Designing a minibinder against a TlpA family protein disulfide reductase

The target is a TlpA family protein disulfide reductase from a Gammaproteobacteria bacterium.

Target sequence: MNSIRHMTTMVTLLAALLGATPLFANDAAISWNLQTAAGDTISFPDQRDGPAILFFWASWCPYCKMLMPELQTIADEHPGGLTIYAINFRDDGDPAAYLRENGYTFTLLVKGGAVAEEYGIYGTPGLLIFNADNEQVFNLYDTIDQFETEVGTPEGLSHSEKAARKAPWWAEQIRAELEQLQPAE

Starting binder: MKEEISEEVLEDFKESLKDAVEHGQSEENILSMAPFFGIMYGLDNFDKLIEKMKEIYEKYVKENK

Folding the sequences together gives this model.
């Protein structure tokens, strides 16, 4: 009892892997080149084995400051499997010193303002997740209504207290997205 | 339309403003917070928000010379 259907199923799955996704990736791709603080050029889209986070930030940004330790924890949970590009813009400070002094292991990219505009990121923080095929699968700003529905904001909180509540919830949304992207095979 | 930007939003901006000015940020960079505040508080009139933030910025700088 040998079934030809198993071979047909395997060919169909291979065809889907080889043929269907390139057109989708070409239609949506924004490409850029940015420099690290050391002057090395990083190009995107890039070749990676795992997802990438594009994190748009400035060292003076209060919500960025609260989100960054959460992102570091997430990076520690994904050793070798997650790339975090920390794209700095609109910052008169020293973003390299900020990352170093806080022990953040993100890849710092500087002068990211034009790239932020191409993605429609007009303020900090901005955060996008791309899967290993360089498809955008998450935008942090799409979570705003969900936060108010699931958690809500009590009256009387200071700005920093609101950031402290929102940052760990945002981290859980990011963590959930990254779990969906882990290869099952 | 007579929708006011709440005092909560203005107080949050004032907190961020104080921190940004103390860290030497320019007016342009400080006012670039407006789209983020708009997104976070469900405000869709960014121009009105920028105008109000500019008023607050100018008052703060004048009072803290």
């Amino acid at each position: 009892m040998n079934s030809i259907r198993h071979m047909t199923t395997m060919v169909t799955l291979l065809a889907a892997l080889l043929g269907a996704t390139p057109l989708f990736a070409n239609d949506a791709a924004i490409s850029w080149n940015l420099q690290t603080a050391a002057g090395d050029t990083i190009s995107f889209p890039d070749q990676r084995d795992g997802p990438a986070i594009l994190f748009f930030w400035a060292s003076w940004c209060p919500y960025c400051k609260m989100l960054m330790p959460e992102l570091q924890t997430i990076a520690d949970e994904h050793p070798g499997g997650l790339t975090i590009y920390a794209i700095n813009f609109r910052d008169d400070g020293d973003p390299a010193a900020y990352l170093r002094e806080n022990g953040y292991t993100f890849t710092l990219l500087v002068k990211g303002g034009a790239v932020a505009e191409e993605y429609g990121i007009y303020g900090t923080p901005g955060l996008l997740i791309f899967n290993a095929d360089n498809e955008q699968v998450f935008n942090l700003y799409d979570t705003i209504d969900q936060f108010e529905t699931e958690v809500g904001t009590p009256e009387g909180l200071s700005h920093s207290e609101k950031a402290a509540r929102k940052a760990p919830w945002w981290a859980e949304q990011i963590r959930a997205e990254l779990e969906q992207l882990q290869p099952a095979e | 339309m007579k929708e006011e930007i709440s005092e909560e939003v203005l107080e949050d901006f004032k907190e961020s403003l104080k921190d940004a000015v103390e860290h030497g940020q320019s007016e342009e960079n400080i006012l670039s917070m407006a789209p983020f505040f708009g997104i976070m508080y469900g405000l869709d009139n960014f121009d009105k928000l920028i105008e109000k933030m500019k008023e607050i910025y100018e008052k703060y700088v004048k009072e803290n010379k």

All structures and binding outcomes here are computed, not measured.

The first mutant is Q25K+N29L. In the starting design, our initial baseline, binder loop residue Q25 hydrogen-bonds to target W60 and D92, and N29 on helix 2 to target R90 and D92. Once both replacements are in place, the binder is predicted to bind more loosely. It has no reliable pose, so lost hydrogen bonds are only a plausible cause, and neither replacement can be blamed alone.

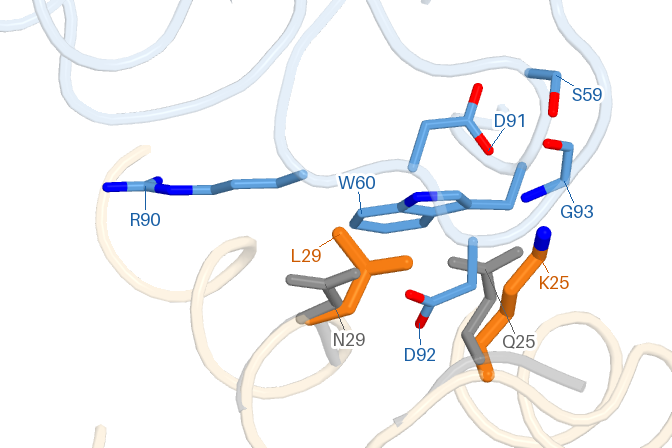
Q25K+N29L laid onto the baseline pose, with old side chains gray, new ones orange, and target residues, including W60, R90 and D92, blue. In every panel, a dashed line is a polar contact in that particular model; the discussion ignores those that don't recur across predictions.

D12L replaces a helix 1 aspartate that hydrogen-bonds to the backbone of target H159 and forms a salt bridge with target K162. The result is a looser predicted binder than the baseline. Its placement is uncertain, but leucine can make neither polar interaction, which probably explains the loss.

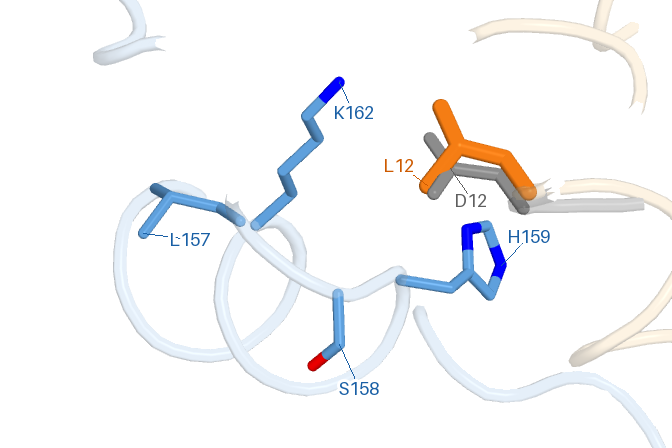
D12L beside target L157, S158, H159 and K162.

S16V+M40L alters binder S16, which hydrogen-bonds to target H159 from helix 1, and M40, which lies against target Y63, I144, K166 and W170 from helix 2. Carrying both, the binder is predicted to bind better and becomes the baseline. V16 rests against target P62 and H159, L40 keeps only Y63, and binder F36 gains target Y141. The new nonpolar side chains may fit more comfortably, though this mutant cannot separate their effects.

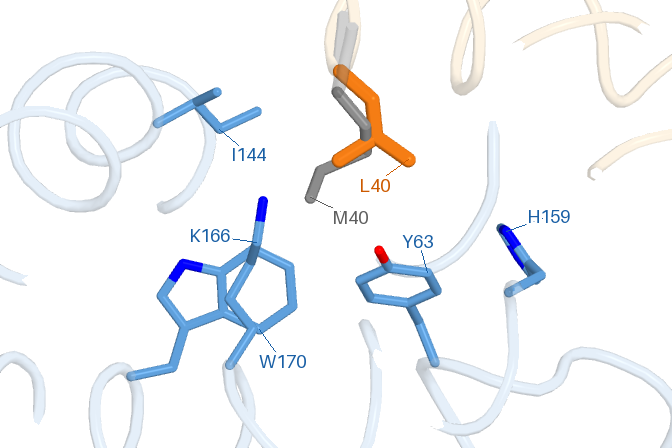
M40L among target Y63, I144, H159, K166 and W170.

E15S shortens a helix 1 glutamate that touches target S158 and hydrogen-bonds to the backbone of target H159 and to both backbone and side chain of S160. With serine in place, predicted binding is weaker. Only the bond to H159 survives, suggesting that serine is too short to engage the rest.

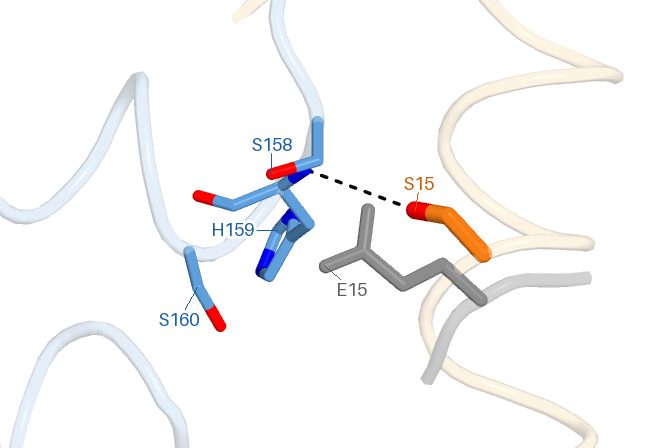
E15S beside target S158, H159 and S160.

Y41F removes the hydroxyl through which binder Y41, on helix 2, hydrogen-bonds to target K162. This gives a far looser binder than the baseline in the prediction. No dependable pose emerges, but since the ring is retained, the hydroxyl and its bond probably matter greatly.

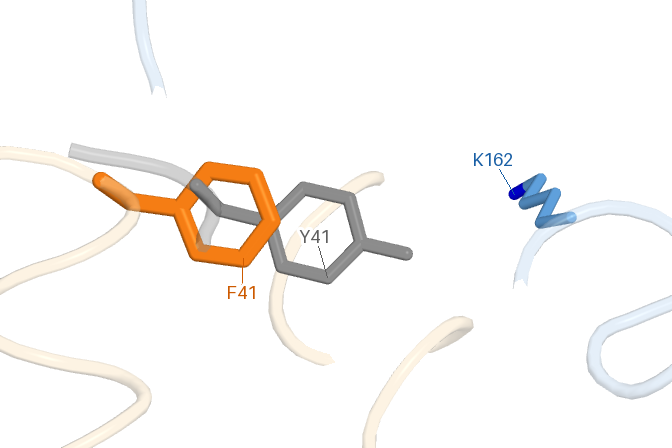
Y41F beside target K162.

M33Q replaces a helix 2 methionine that leans on target W60. Carrying it, the binder is predicted to bind far better, and this becomes the baseline. Q33 still meets W60 and adds hydrogen bonds to the backbone and side chain of target T124. Glutamine seems to preserve methionine's reach while satisfying polar groups nearby. The gain comes even though binder V16 loses target P62 and binder D19 loses its salt bridge to target K65.

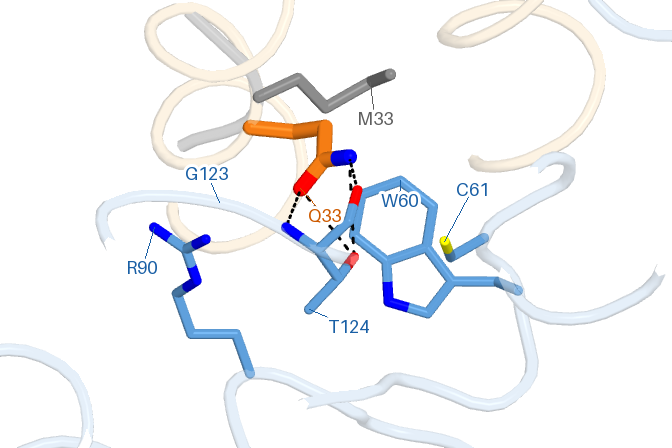
M33Q with target W60, C61, R90, G123 and T124.

E15M returns to the binder glutamate that engages target S158, H159 and S160. Once methionine is there, modelled binding is far looser. M15 merely lies against H159. Binder D12 gains hydrogen bonds to target Y63 and H159 but loses its salt bridge, V16 shifts from target H159 to P62, and binder S26 loses a bond to target D92. Taken with E15S, this suggests that the position needs both length and a hydrogen-bond acceptor.

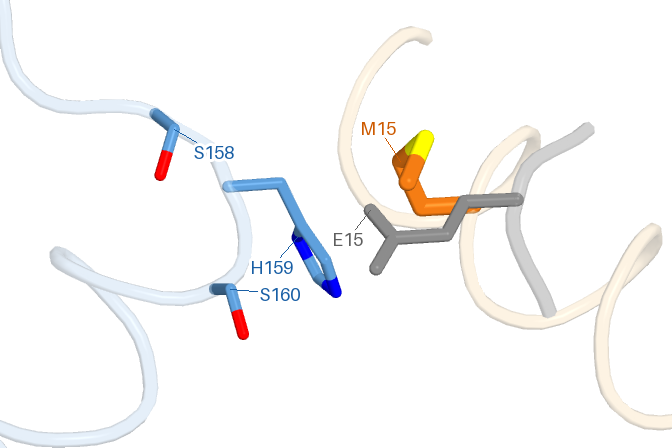
E15M beside target S158, H159 and S160.

L40M restores the original residue where the binder's leucine touches only target Y63. The resulting binder is expected to be looser than the baseline. Methionine regains target I144, K166 and W170, binder D19 recovers its salt bridge, and binder I39 reaches target Y122. However, binder F36 loses target G123 and Y141, and E15 loses target S158. Leucine is thus favored in its own right despite touching less, perhaps because it lets F36 settle better.

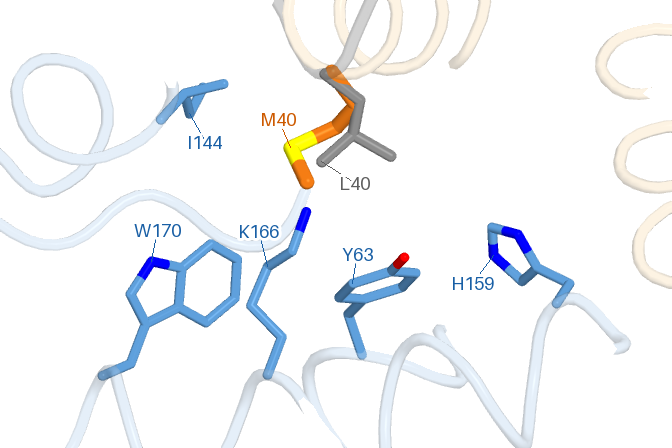
L40M among target Y63, I144, H159, K166 and W170.

F36L+F37L removes neighboring rings from helix 2: F36 contacts target Y63, G123, T124, P125 and Y141, and F37 contacts target H159. Carrying the leucines, the binder is predicted to bind far worse and cannot be placed with confidence. Leucine is still hydrophobic, so the size or flat shape of at least one ring probably matters.

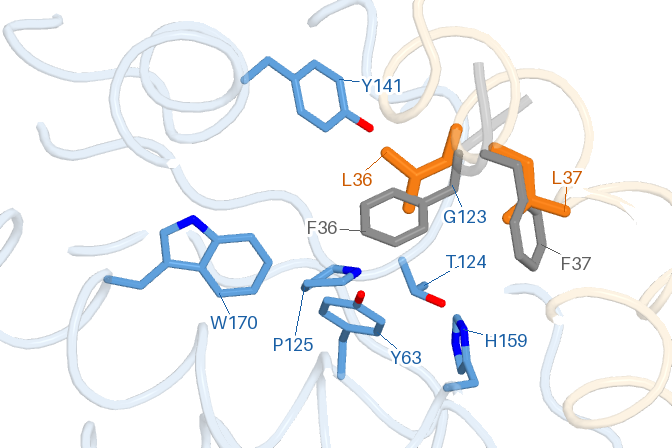
F36L+F37L with target residues including Y63, T124, P125, Y141 and H159.

P35H replaces a helix 2 proline resting on target Y122. With histidine in place, predicted binding is tighter, and the mutant becomes the baseline. H35 also rests on Y122, and binder E28 gains a salt bridge to target R90. Meanwhile binder S32 loses a backbone hydrogen bond to R90, and E15 and F36 lose target S158 and G123, respectively. An aromatic partner for Y122, a more regular helix or the new salt bridge could each contribute.

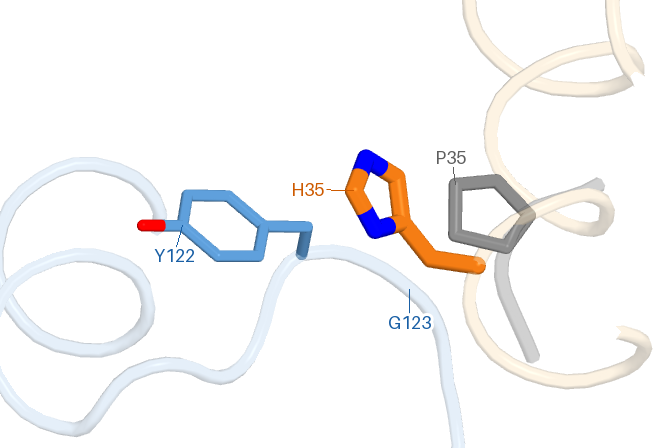
P35H beside target Y122 and G123.

I30F+Q33F puts two rings on helix 2, where I30 only grazes target W60, while Q33 lies against it and hydrogen-bonds to target T124. The result is a far looser predicted binder than the baseline. F30 still hardly reaches W60, and F33 touches target W60, C61 and P62 without bonding to T124. Binder H23 and N29 gain contact with W60, while F36 loses T124. Extra packing apparently cannot repay the lost hydrogen bonds, although F30 may share the blame.

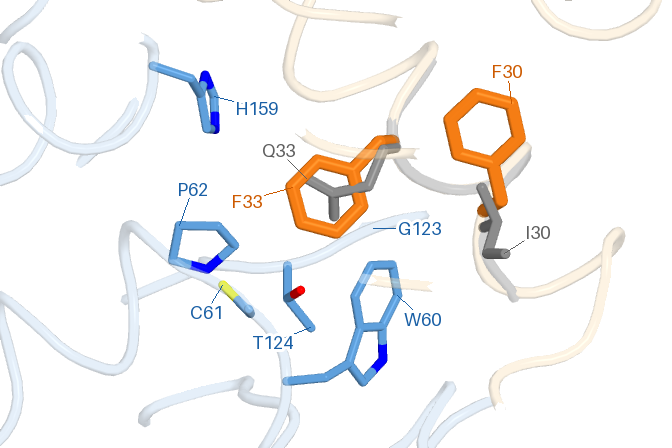
I30F+Q33F with target residues including W60, C61, P62 and T124.

I56V trims a helix 3 residue with no lasting target contact. Carrying it, the binder is predicted to bind much like the baseline, which stays unchanged. Valine is also away from the target, and the fold presumably tolerates one less carbon.

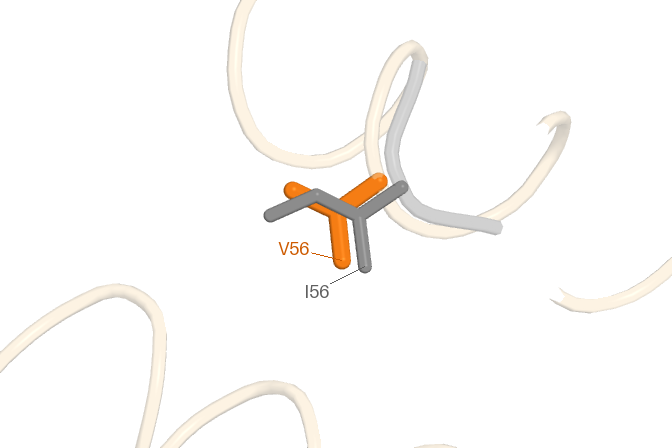
I56V, with no target residue close enough to draw.

K54R changes another helix 3 residue outside the interface. Once it is made, the binder is expected to bind about as before, and the baseline stands. Arginine keeps the positive charge and likewise finds no regular partner on the target.

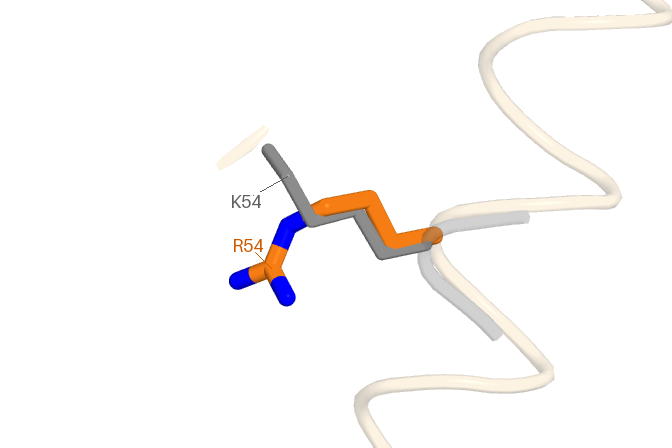
K54R, with no target residue near enough to show.

E3K reverses a charge in the binder's N-terminal loop, at a position that does not consistently touch the target. The resulting binder is modelled as about as tight as the baseline and is not kept. Lysine forms no stable contact either, so the charge is probably too remote to matter.

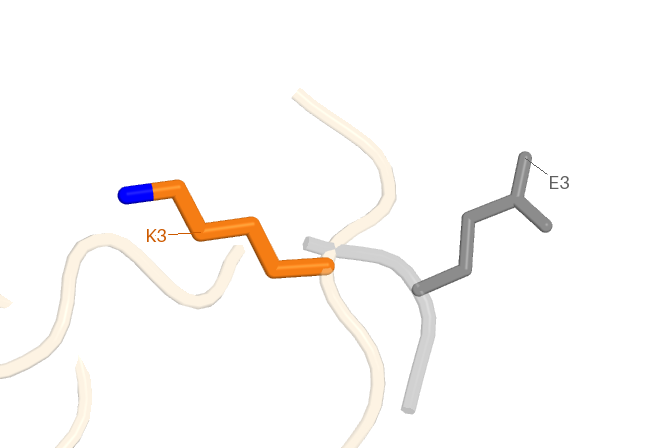
E3K, with no target residue within drawing range.

V9L enlarges a helix 1 residue that has no persistent target partner. Carrying it, the binder is predicted to bind like the baseline, which is retained. Leucine also stays out of the interface, presumably pointing away although its helix contacts the target.

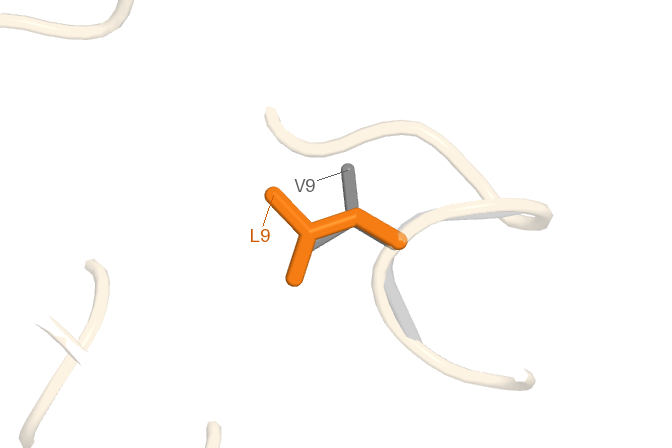
V9L, with no target residue close enough to appear.

The best design overall is S16V+M33Q+P35H+M40L. It has a confidently modelled interface and is predicted to bind far better than the start.

Final binder: MKEEISEEVLEDFKEVLKDAVEHGQSEENILSQAHFFGILYGLDNFDKLIEKMKEIYEKYVKENK

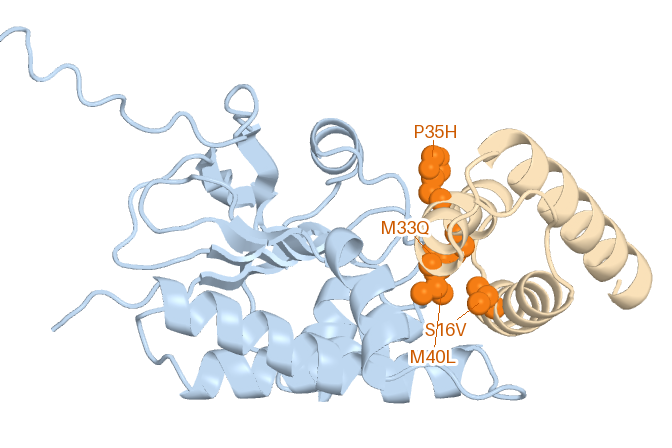
The final complex, with the target pale blue, the binder pale orange, and side chains that differ from the start as orange spheres.

Against this target, the predictions favor polar side chains facing target H159, S160 and K162: aspartate at binder position 12, glutamate at 15 and tyrosine at 41. Around target W60, R90 and D92 they favor keeping binder Q25 and N29, tested only as a pair. The largest predicted gain comes from glutamine at binder position 33, which both touches target W60 and hydrogen-bonds to T124.

For packing, they favor the binder's F36 and F37, also tested together, against target Y63, T124, P125 and H159, along with histidine at 35 beside target Y122 and leucine over methionine at 40. Valine at 16 is compatible, though its own contribution is untested. The replacements at binder positions 3, 9, 54 and 56 make little predicted difference. The predictions argue against shortening binder E15, shrinking the phenylalanine pair, or trading the polar anchors for hydrophobic side chains, even when a replacement touches more of the target.